Fitting an antibody to a helical patch on an antitoxin

How does an antibody grip a surface where charged and greasy groups sit side by side? This site mixed carboxylates and basic side chains with a tyrosine, a methionine and a histidine, spread over helices beside a short loop. A binder had to cover the nonpolar parts without leaving buried polar groups short of partners. The target was an antitoxin Xre/MbcA/ParS-like toxin-binding domain-containing protein from Flavobacteriaceae.

Its sequence was: MQDLKKELIDLKKYGESVFEDKTNFEKWLKTKSKALGGITPESLLNSARGIQKVMDALGRIEHGILA

The starting antibody Fv was: VH: EVQLVESGGGLVKPGGSLKLSCAASGFTFSDYIMSWVRQTPEKRLELVAHISRLSFYTYYPDTVKGRFTISRDNAKNTLYLQMSSLKSEDTAMYYCTRIEVSQRVLAYWGQGTTLTVSS VL: DIVMTQSHKFMSTSVGDRVSITCKASQDVSSYLAWYQQRPGQSPKLLIYSASSRHTGVPDRFTGSGSGTDFTFTISSVQAEDLAVYYCQQGYDISFTFGGGTKLEIK

This is the structural model for those sequences.
């Protein structure tokens, strides 16, 4: 079993900082994303690779890059 | 007046390590995504790293990923680049830069600090 | 990675001439294209952002045009101080890749 606790804590902190609103970040996590291939960001949070894809999406949002 | 001042460059043997610093002033440092850009002896410009405002996200191109670590200390208004496993192709002038998110450009550059990796 | 290509590494011109430098992206970068000037011994300086907008304080002889994959930077009347290397940079994705540079030489 892969221990993802550290990565998920960092992702939550980063996402809350990017959205500046915990509620808006949580809503984004539950909304299907075209940039992620039509799936929700939260559906990727069960693997290190999926977490990294969500982190990359957050990085693009912070840089003003969004579809 | 935005100022970015790099330091810490020098001569290092292949396989060595070096840490660069960039002192920032004239703006609220924690409000900006910061980056390092290098210029090779052939005058090519290459992005080396980005770091998010609060350090939660970093980006590296494959050429340096795993060898370089960007970091920042917002209390000291300082950006860092820790480099390890250095190769001759890492020889370059290293610039501290500030990302202008609305235009997706690098409007402010330091004067640069030189790294030479040579036997 | 998005590859930015400047097909001419060197261009030679005279004061007063019009010169154009091209940049081609390996994929559509919309209008997220910037141009930088680097004079000898200096750091790069932003001239153009968003393909065609001049950065603050940039003389109007410097213009940019294009979108998608094909971009042009033009100096309408070259001055002696325009001796520099000119770089394009895509801001379409987070990799912020640069063209190889075009050195403008003044006769």
């Amino acid at each position: 079993m892969q221990d993802l606790k550290k990565e998920l804590i960092d992702l939550k902190k980063y996402g809350e900082s990017v959205f500046e609103d915990k509620t808006n970040f949580e809503k984004w996590l539950k909304t299907k994303s075209k940039a992620l291939g039509g799936i929700t960001p939260e559906s990727l949070l069960n693997s290190a690779r999926g977490i990294q894809k969500v982190m990359d999406a957050l990085g693009r949002i912070e840089h003003g890059i969004l579809a | 007046e935005v100022q970015l001042v790099e330091s810490g460059g020098g001569l290092v043997k292949p396989g060595g390590s070096l840490k660069l610093s960039c002192a920032a002033s004239g703006f609220t440092f924690s409000d900006y995504i910061m980056s390092w850009v290098r210029q090779t002896p052939e005058k090519r410009l290459e992005l080396v790293a980005h770091i998010s405002r609060l350090s939660f996200y970093t980006y590296y191109p494959d050429t340096v990923k795993g060898r370089f670590t960007i970091s920042r200390d917002n209390a000291k208004n300082t950006l860092y680049l820790q480099m390890s496993s250095l190769k001759s192709e890492d020889t370059a002038m290293y610039y501290c830069t500030r990302i202008e998110v609305s235009q997706r450009v690098l409007a402010y550059w330091g004067q640069g600090t030189t790294l030479t990796v040579s036997s | 990675d998005i590859v930015m290509t400047q097909s001419h590494k060197f261009m030679s011109t005279s004061v007063g001439d019009r010169v154009s430098i091209t940049c081609k992206a390996s994929q559509d970068v919309s209008s997220y294209l910037a141009w930088y000037q680097q004079r000898p011994g200096q750091s790069p300086k932003l001239l153009i952002y968003s393909a065609s907008s001049r950065h603050t304080g940039v003389p109007d002889r410097f213009t940019g045009s294009g979108s998608g994959t094909d971009f042009t930077f033009t100096i309408s009347s070259v001055q002696a101080e325009d001796l520099a290397v000119y770089y394009c940079q895509q801001g379409y994705d987070i990799s912020f890749t640069f063209g190889g540079g075009t050195k403008l030489e003044i006769k």

All structures and binding changes here were computed, not measured. Numbering runs sequentially along each chain; antibody residues are marked heavy or light, and the rest belong to the target.

At the outset, the second heavy-chain loop lay across Tyr14, Asp56 and Glu62, while heavy Ile33, heavy Ile99, heavy Val101 and light Ile94 gathered around His63.

The first step, heavy Ser52 to Trp, was predicted to underperform the starting design by far. The serine had rested against Tyr14, whereas the variant could not be placed reliably on the target. Probably the indole had no room, and it was dropped.

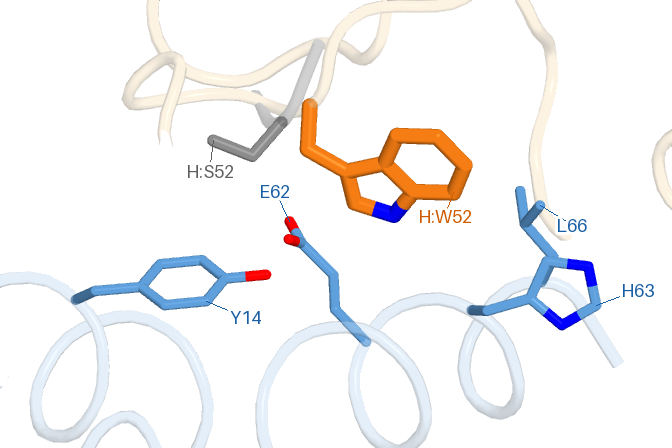
Heavy Ser52 to Trp near Tyr14, Glu62 and His63, with the old side chain gray, the new one orange and target residues blue. Only one of the repeated predictions is pictured each time, with dashes for its possible hydrogen bonds; the description keeps to bonds found in a majority of the models.

Light Ser95 to Ala improved modelled binding and gave a new running best. Neither residue kept a steady hold on the target, so the contacts did not explain the gain.

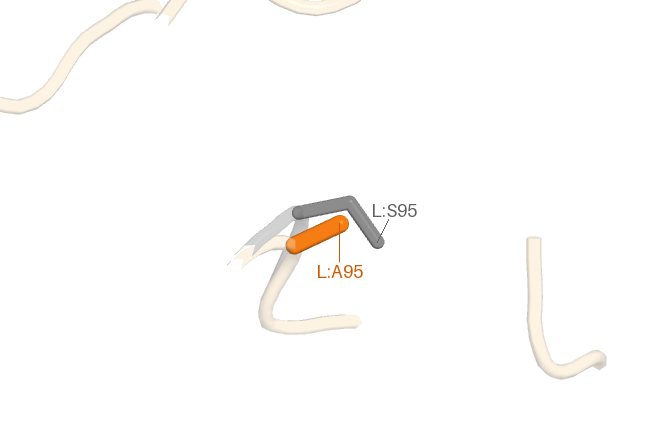
Light Ser95 to Ala, with no target residue near enough to draw.

Together, heavy Tyr57 to His, heavy Val101 to Thr, heavy Gln103 to Pro and light Asp93 to Leu enhanced predicted affinity, and all were kept. Heavy His57 gave up the tyrosine's packing against Met55 and Asp56, but still lay against Tyr14 and Gly59 and hydrogen bonded to Asp56. Heavy Thr101 met His63 as the valine had, and neither the proline nor the leucine made lasting contact. Elsewhere, heavy Phe56 reached Asp10, and heavy Arg104 gained a hydrogen bond to the His63 backbone. No single substitution could take the credit.

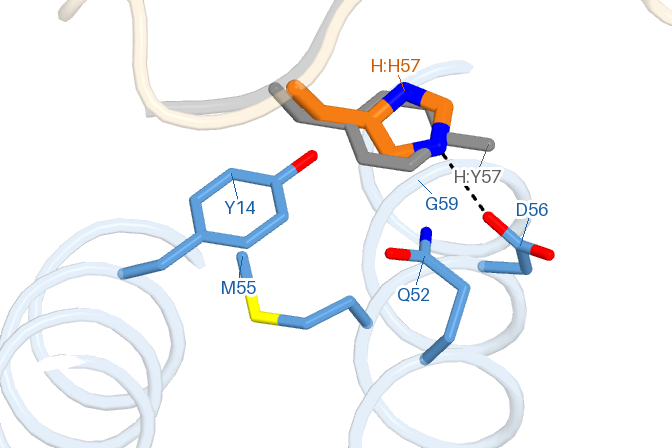
Heavy Tyr57 to His beside Tyr14, Met55, Asp56 and Gly59.

The light Tyr92 to Phe change hurt computed binding and was discarded. Both rings only grazed Ile65, leaving the cost of removing the hydroxyl unexplained.

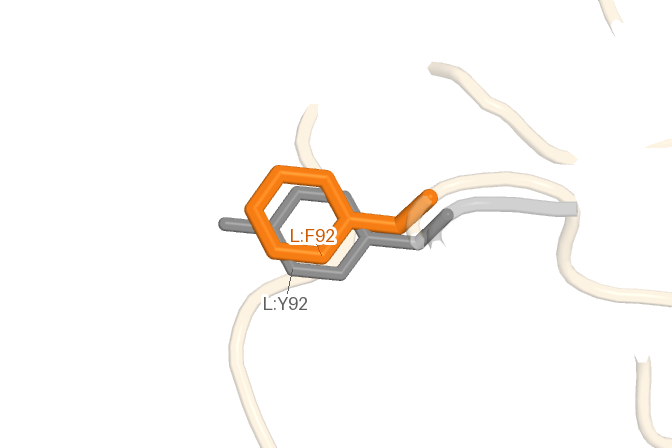
Light Tyr92 to Phe, with no target residue within drawing range.

Heavy Ser52 to Gly roughly matched the running best in the prediction. Glycine lost the Tyr14 contact and merely brushed Glu62, while heavy Arg53 gained a hydrogen bond to the Glu62 backbone. The two effects may have cancelled, and the serine stayed.

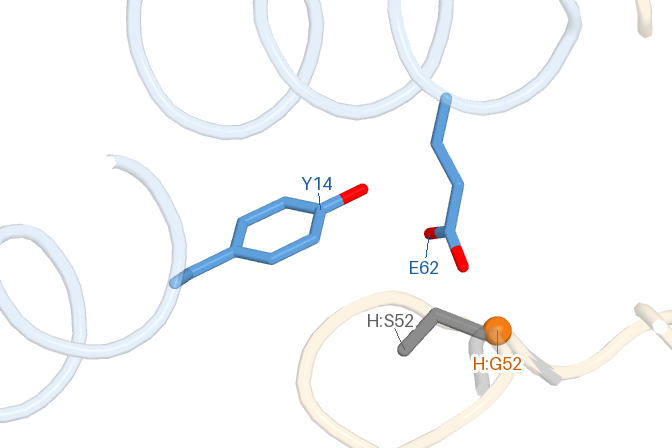
Heavy Ser52 to Gly with Tyr14 and Glu62.

Heavy Ile33 to Glu with light Ile94 to Val greatly weakened predicted binding, and neither was kept. Both isoleucines had touched His63, and the heavy one Glu62 as well; afterwards, no convincing complex emerged. A new carboxylate beside Glu62 could have been repelled, though the shorter valine might also have cost packing.

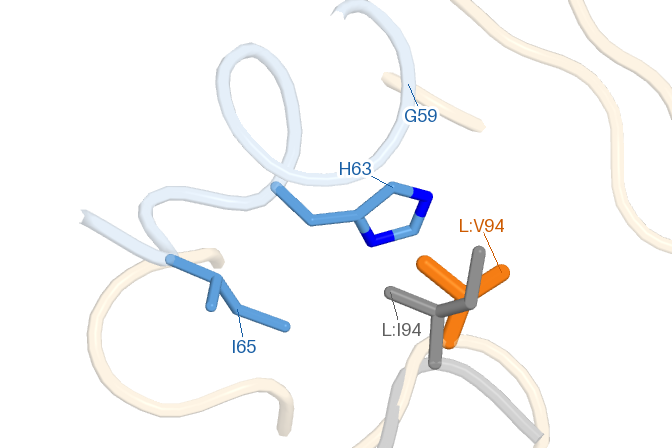
Light Ile94 to Val, overlaid on the earlier design's pose, near Gly59, His63 and Ile65.

The combination of heavy Arg53 to Lys, heavy Phe56 to Glu, heavy Arg104 to Glu and light Phe96 to Tyr sharply reduced expected affinity, left the docking uncertain and was rejected. Heavy Arg53 had formed a salt bridge with Glu62, heavy Phe56 had covered Asp10, Lys13 and Tyr14, and heavy Arg104 had hydrogen bonded to the backbone of His63 and Gly64. Light Phe96 had only skimmed His63. Glutamate offers neither an aromatic face nor arginine's hydrogen bond donors, a plausible problem, but the blame could not be apportioned.

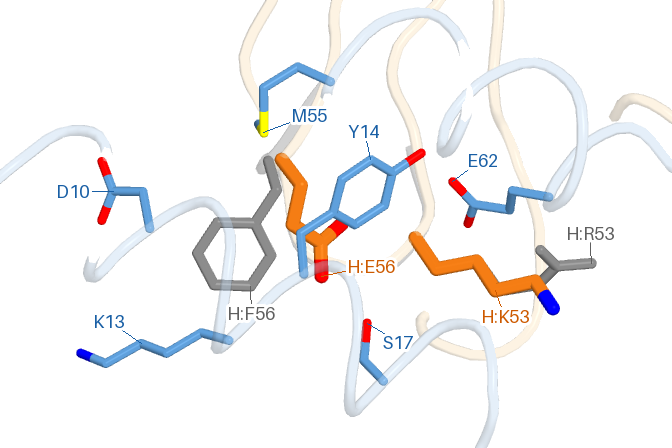
Heavy Phe56 to Glu and heavy Arg53 to Lys, overlaid on the earlier pose, near Asp10, Lys13, Tyr14 and Glu62.

The heavy Ser52 to Asn change badly hurt modelled binding and was dropped. The serine's fit against Tyr14 gave way to no dependable arrangement, suggesting that even modest growth was too much here.

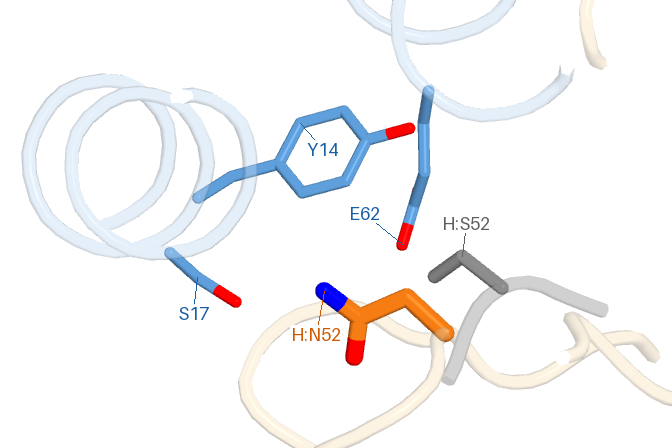
Heavy Ser52 to Asn with Tyr14, Ser17 and Glu62.

Heavy Phe56 to Asn with heavy Ile99 to Leu was computed to fall far below the running best, which stood. The pair removed the ring lying on Asp10, Lys13 and Tyr14 and reshaped a side chain touching His63. Either could have explained why the variant found no clear position.

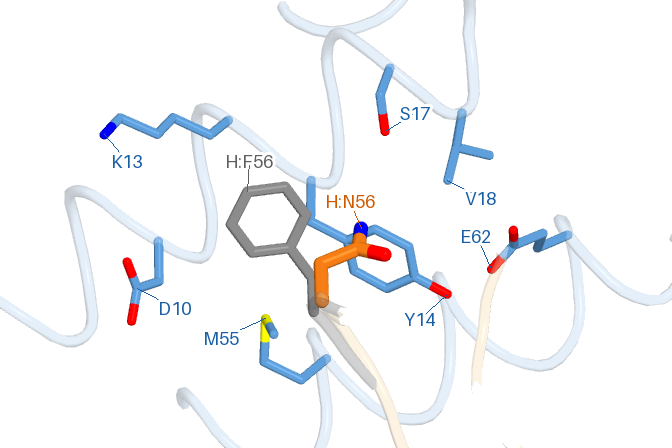
Heavy Phe56 to Asn, overlaid on the earlier pose, beside Asp10, Lys13 and Tyr14.

Heavy Ile33 to Trp with heavy Thr101 to Ser severely weakened predicted binding and was set aside. Both original residues had pressed against His63, and the variant yielded no trustworthy complex. The indole may have crowded that histidine, or the threonine's methyl may have been missed.

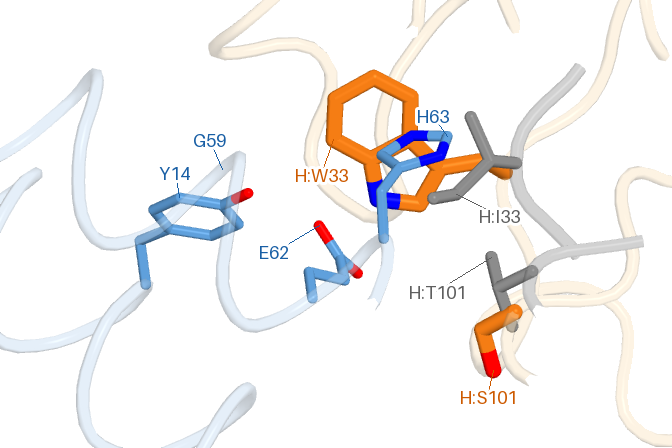
Heavy Ile33 to Trp and heavy Thr101 to Ser near Glu62 and His63.

Heavy Leu106 to Phe with light Tyr92 to Glu enhanced computed affinity, and both were carried forward. Heavy position 106 made no consistent target contact before or after, and light position 92 still only grazed Ile65. However, light Phe96 now settled against His63, so the benefit may have come indirectly, through a shift in the loops.

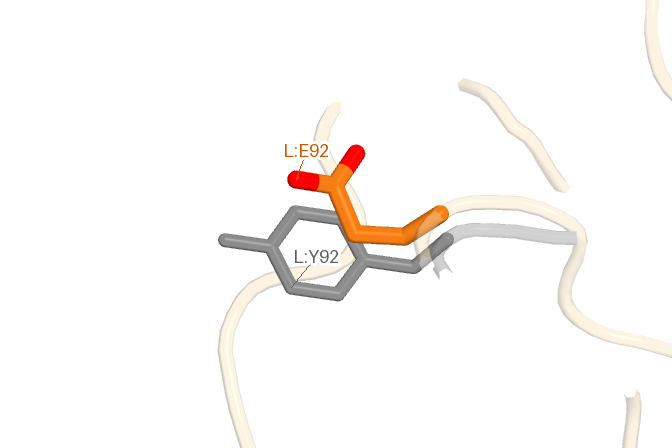
Light Tyr92 to Glu, with no target residue close enough to show.

The heavy His57 to Asn change hurt predicted binding, so the histidine stayed. Asparagine still touched Tyr14 and made hydrogen bonds to it and to the Met55 backbone, but lost the Asp56 bond and the Gly59 contact. A ring lying over glycine while bonding to a carboxylate was apparently worth more.

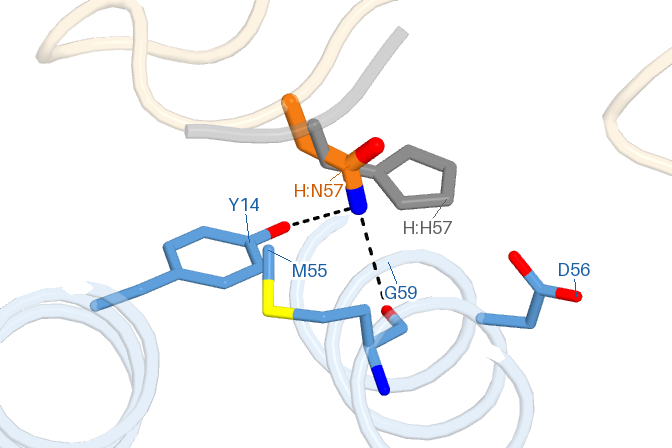
Heavy His57 to Asn among Tyr14, Met55, Asp56 and Gly59.

Heavy Ser52 to Asn, tried on the updated running best, was predicted to underperform it by a wide margin and was discarded. Once more, replacing the serine beside Tyr14 left no reliable complex, consistent with a cramped position.

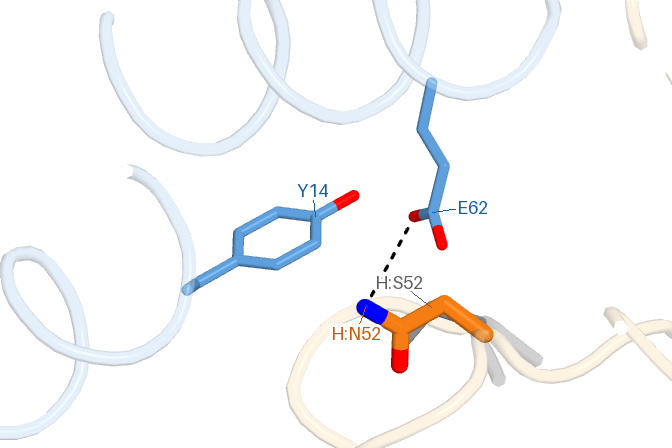
Heavy Ser52 to Asn beside Tyr14 and Glu62.

Heavy Ser52 to Asp with heavy Phe56 to Met greatly weakened modelled binding and was rejected. Both original residues had touched Tyr14, and the variant's placement was unresolved. Extra bulk and negative charge near Glu62, or the loss of the ring, could have been responsible.

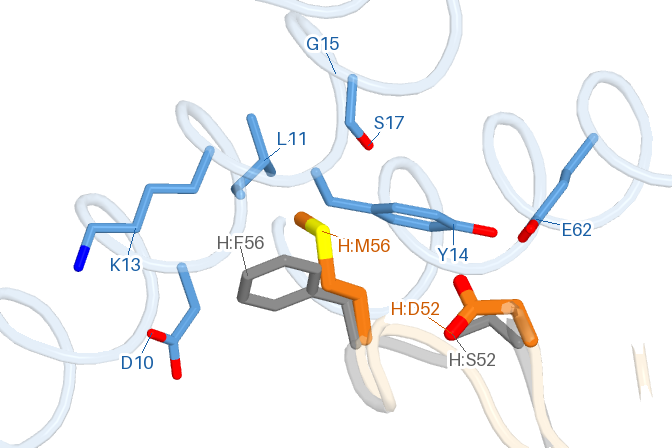
Heavy Phe56 to Met and heavy Ser52 to Asp, overlaid on the earlier pose, near Asp10, Lys13, Tyr14 and Glu62.

The heavy Leu54 to Phe substitution sharply reduced predicted affinity and was not kept. The ring leaned on Ser17, which leucine had scarcely reached, and heavy Arg53 gained a hydrogen bond to the Ser17 backbone. But heavy Arg104 lost its packing against His63. New contact at one edge may have tilted the antibody away from the other.

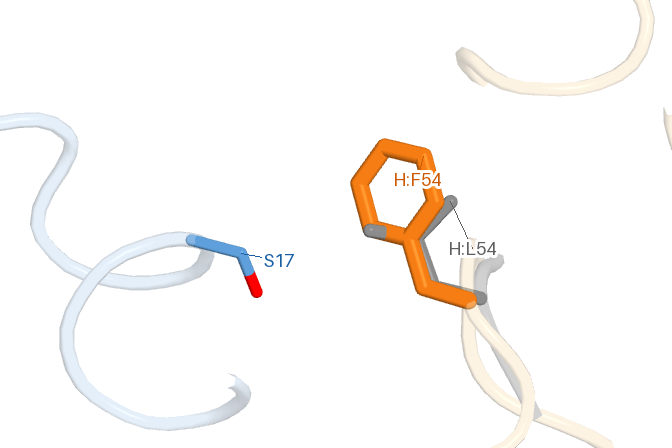
Heavy Leu54 to Phe next to Ser17.

The heavy Phe56 to Leu change hurt computed binding, and the phenylalanine remained. Leucine touched the same Asp10, Lys13 and Tyr14, but a flat ring probably covered that helix face better than a branched chain.

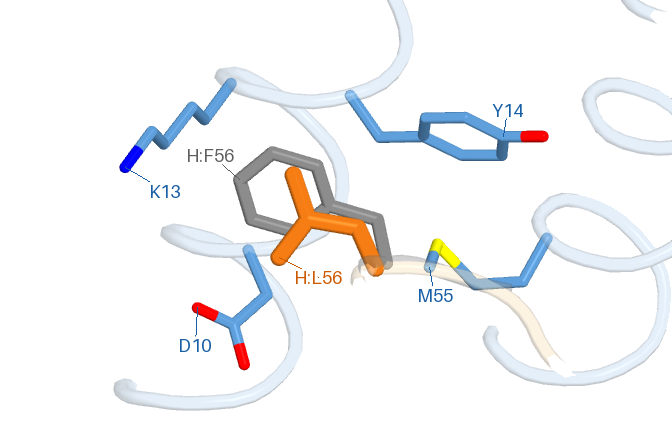
Heavy Phe56 to Leu with Asp10, Lys13, Tyr14 and Met55.

Light Phe96 to Tyr, this time alone, outperformed the running best in the prediction and was adopted. The ring still lay against His63 and now also hydrogen bonded to it, presumably through the new hydroxyl, while heavy Ile99 lost its contact there. An imidazole can both pack and hydrogen bond, which likely made tyrosine a good partner. The earlier combined step had given no sign of this benefit.

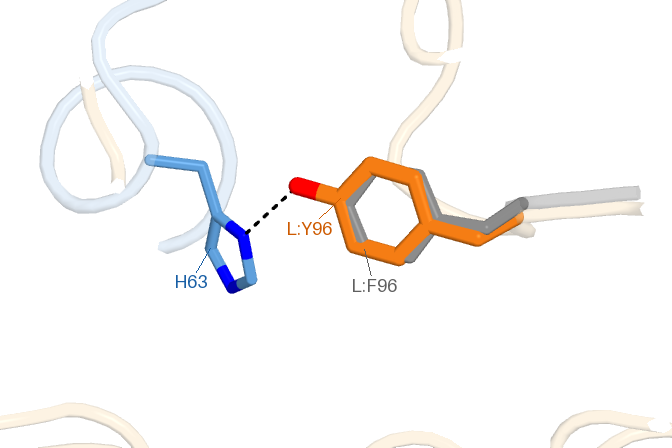
Light Phe96 to Tyr beside His63.

That step produced the best design overall: VH: EVQLVESGGGLVKPGGSLKLSCAASGFTFSDYIMSWVRQTPEKRLELVAHISRLSFHTYYPDTVKGRFTISRDNAKNTLYLQMSSLKSEDTAMYYCTRIETSPRVFAYWGQGTTLTVSS VL: DIVMTQSHKFMSTSVGDRVSITCKASQDVSSYLAWYQQRPGQSPKLLIYSASSRHTGVPDRFTGSGSGTDFTFTISSVQAEDLAVYYCQQGELIAYTFGGGTKLEIK

It carried His57, Thr101, Pro103 and Phe106 in the heavy chain, and Glu92, Leu93, Ala95 and Tyr96 in the light chain. Its interface was modelled with confidence, and its predicted binding was far better than at the start.

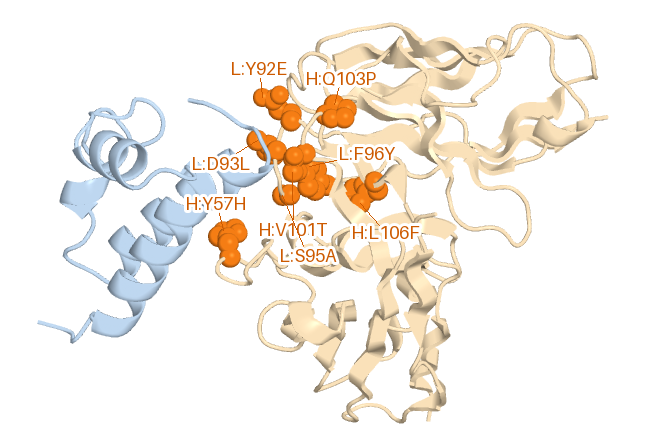
The whole final complex, with the target pale blue, the antibody pale orange and side chains that differ from the start as orange spheres.

So what did this target want? The predictions favored enclosing His63 with compact, branched side chains at heavy Ile33, heavy Thr101 and light Ile94, alongside heavy His50 and a hydrogen-bonding ring at light Tyr96. Around Tyr14 they favored an aromatic face at heavy position 56, a ring able to bond with Asp56 at heavy position 57, and nothing larger than serine at heavy position 52. Two arginines supplied polar anchors, heavy Arg53 to Glu62 and heavy Arg104 to the backbone of His63 and Gly64, although neither was tested alone. The predictions argued against phenylalanine at heavy position 54 or light position 92 and, with the uncertainty of combined substitutions, against acidic side chains at the main contact positions.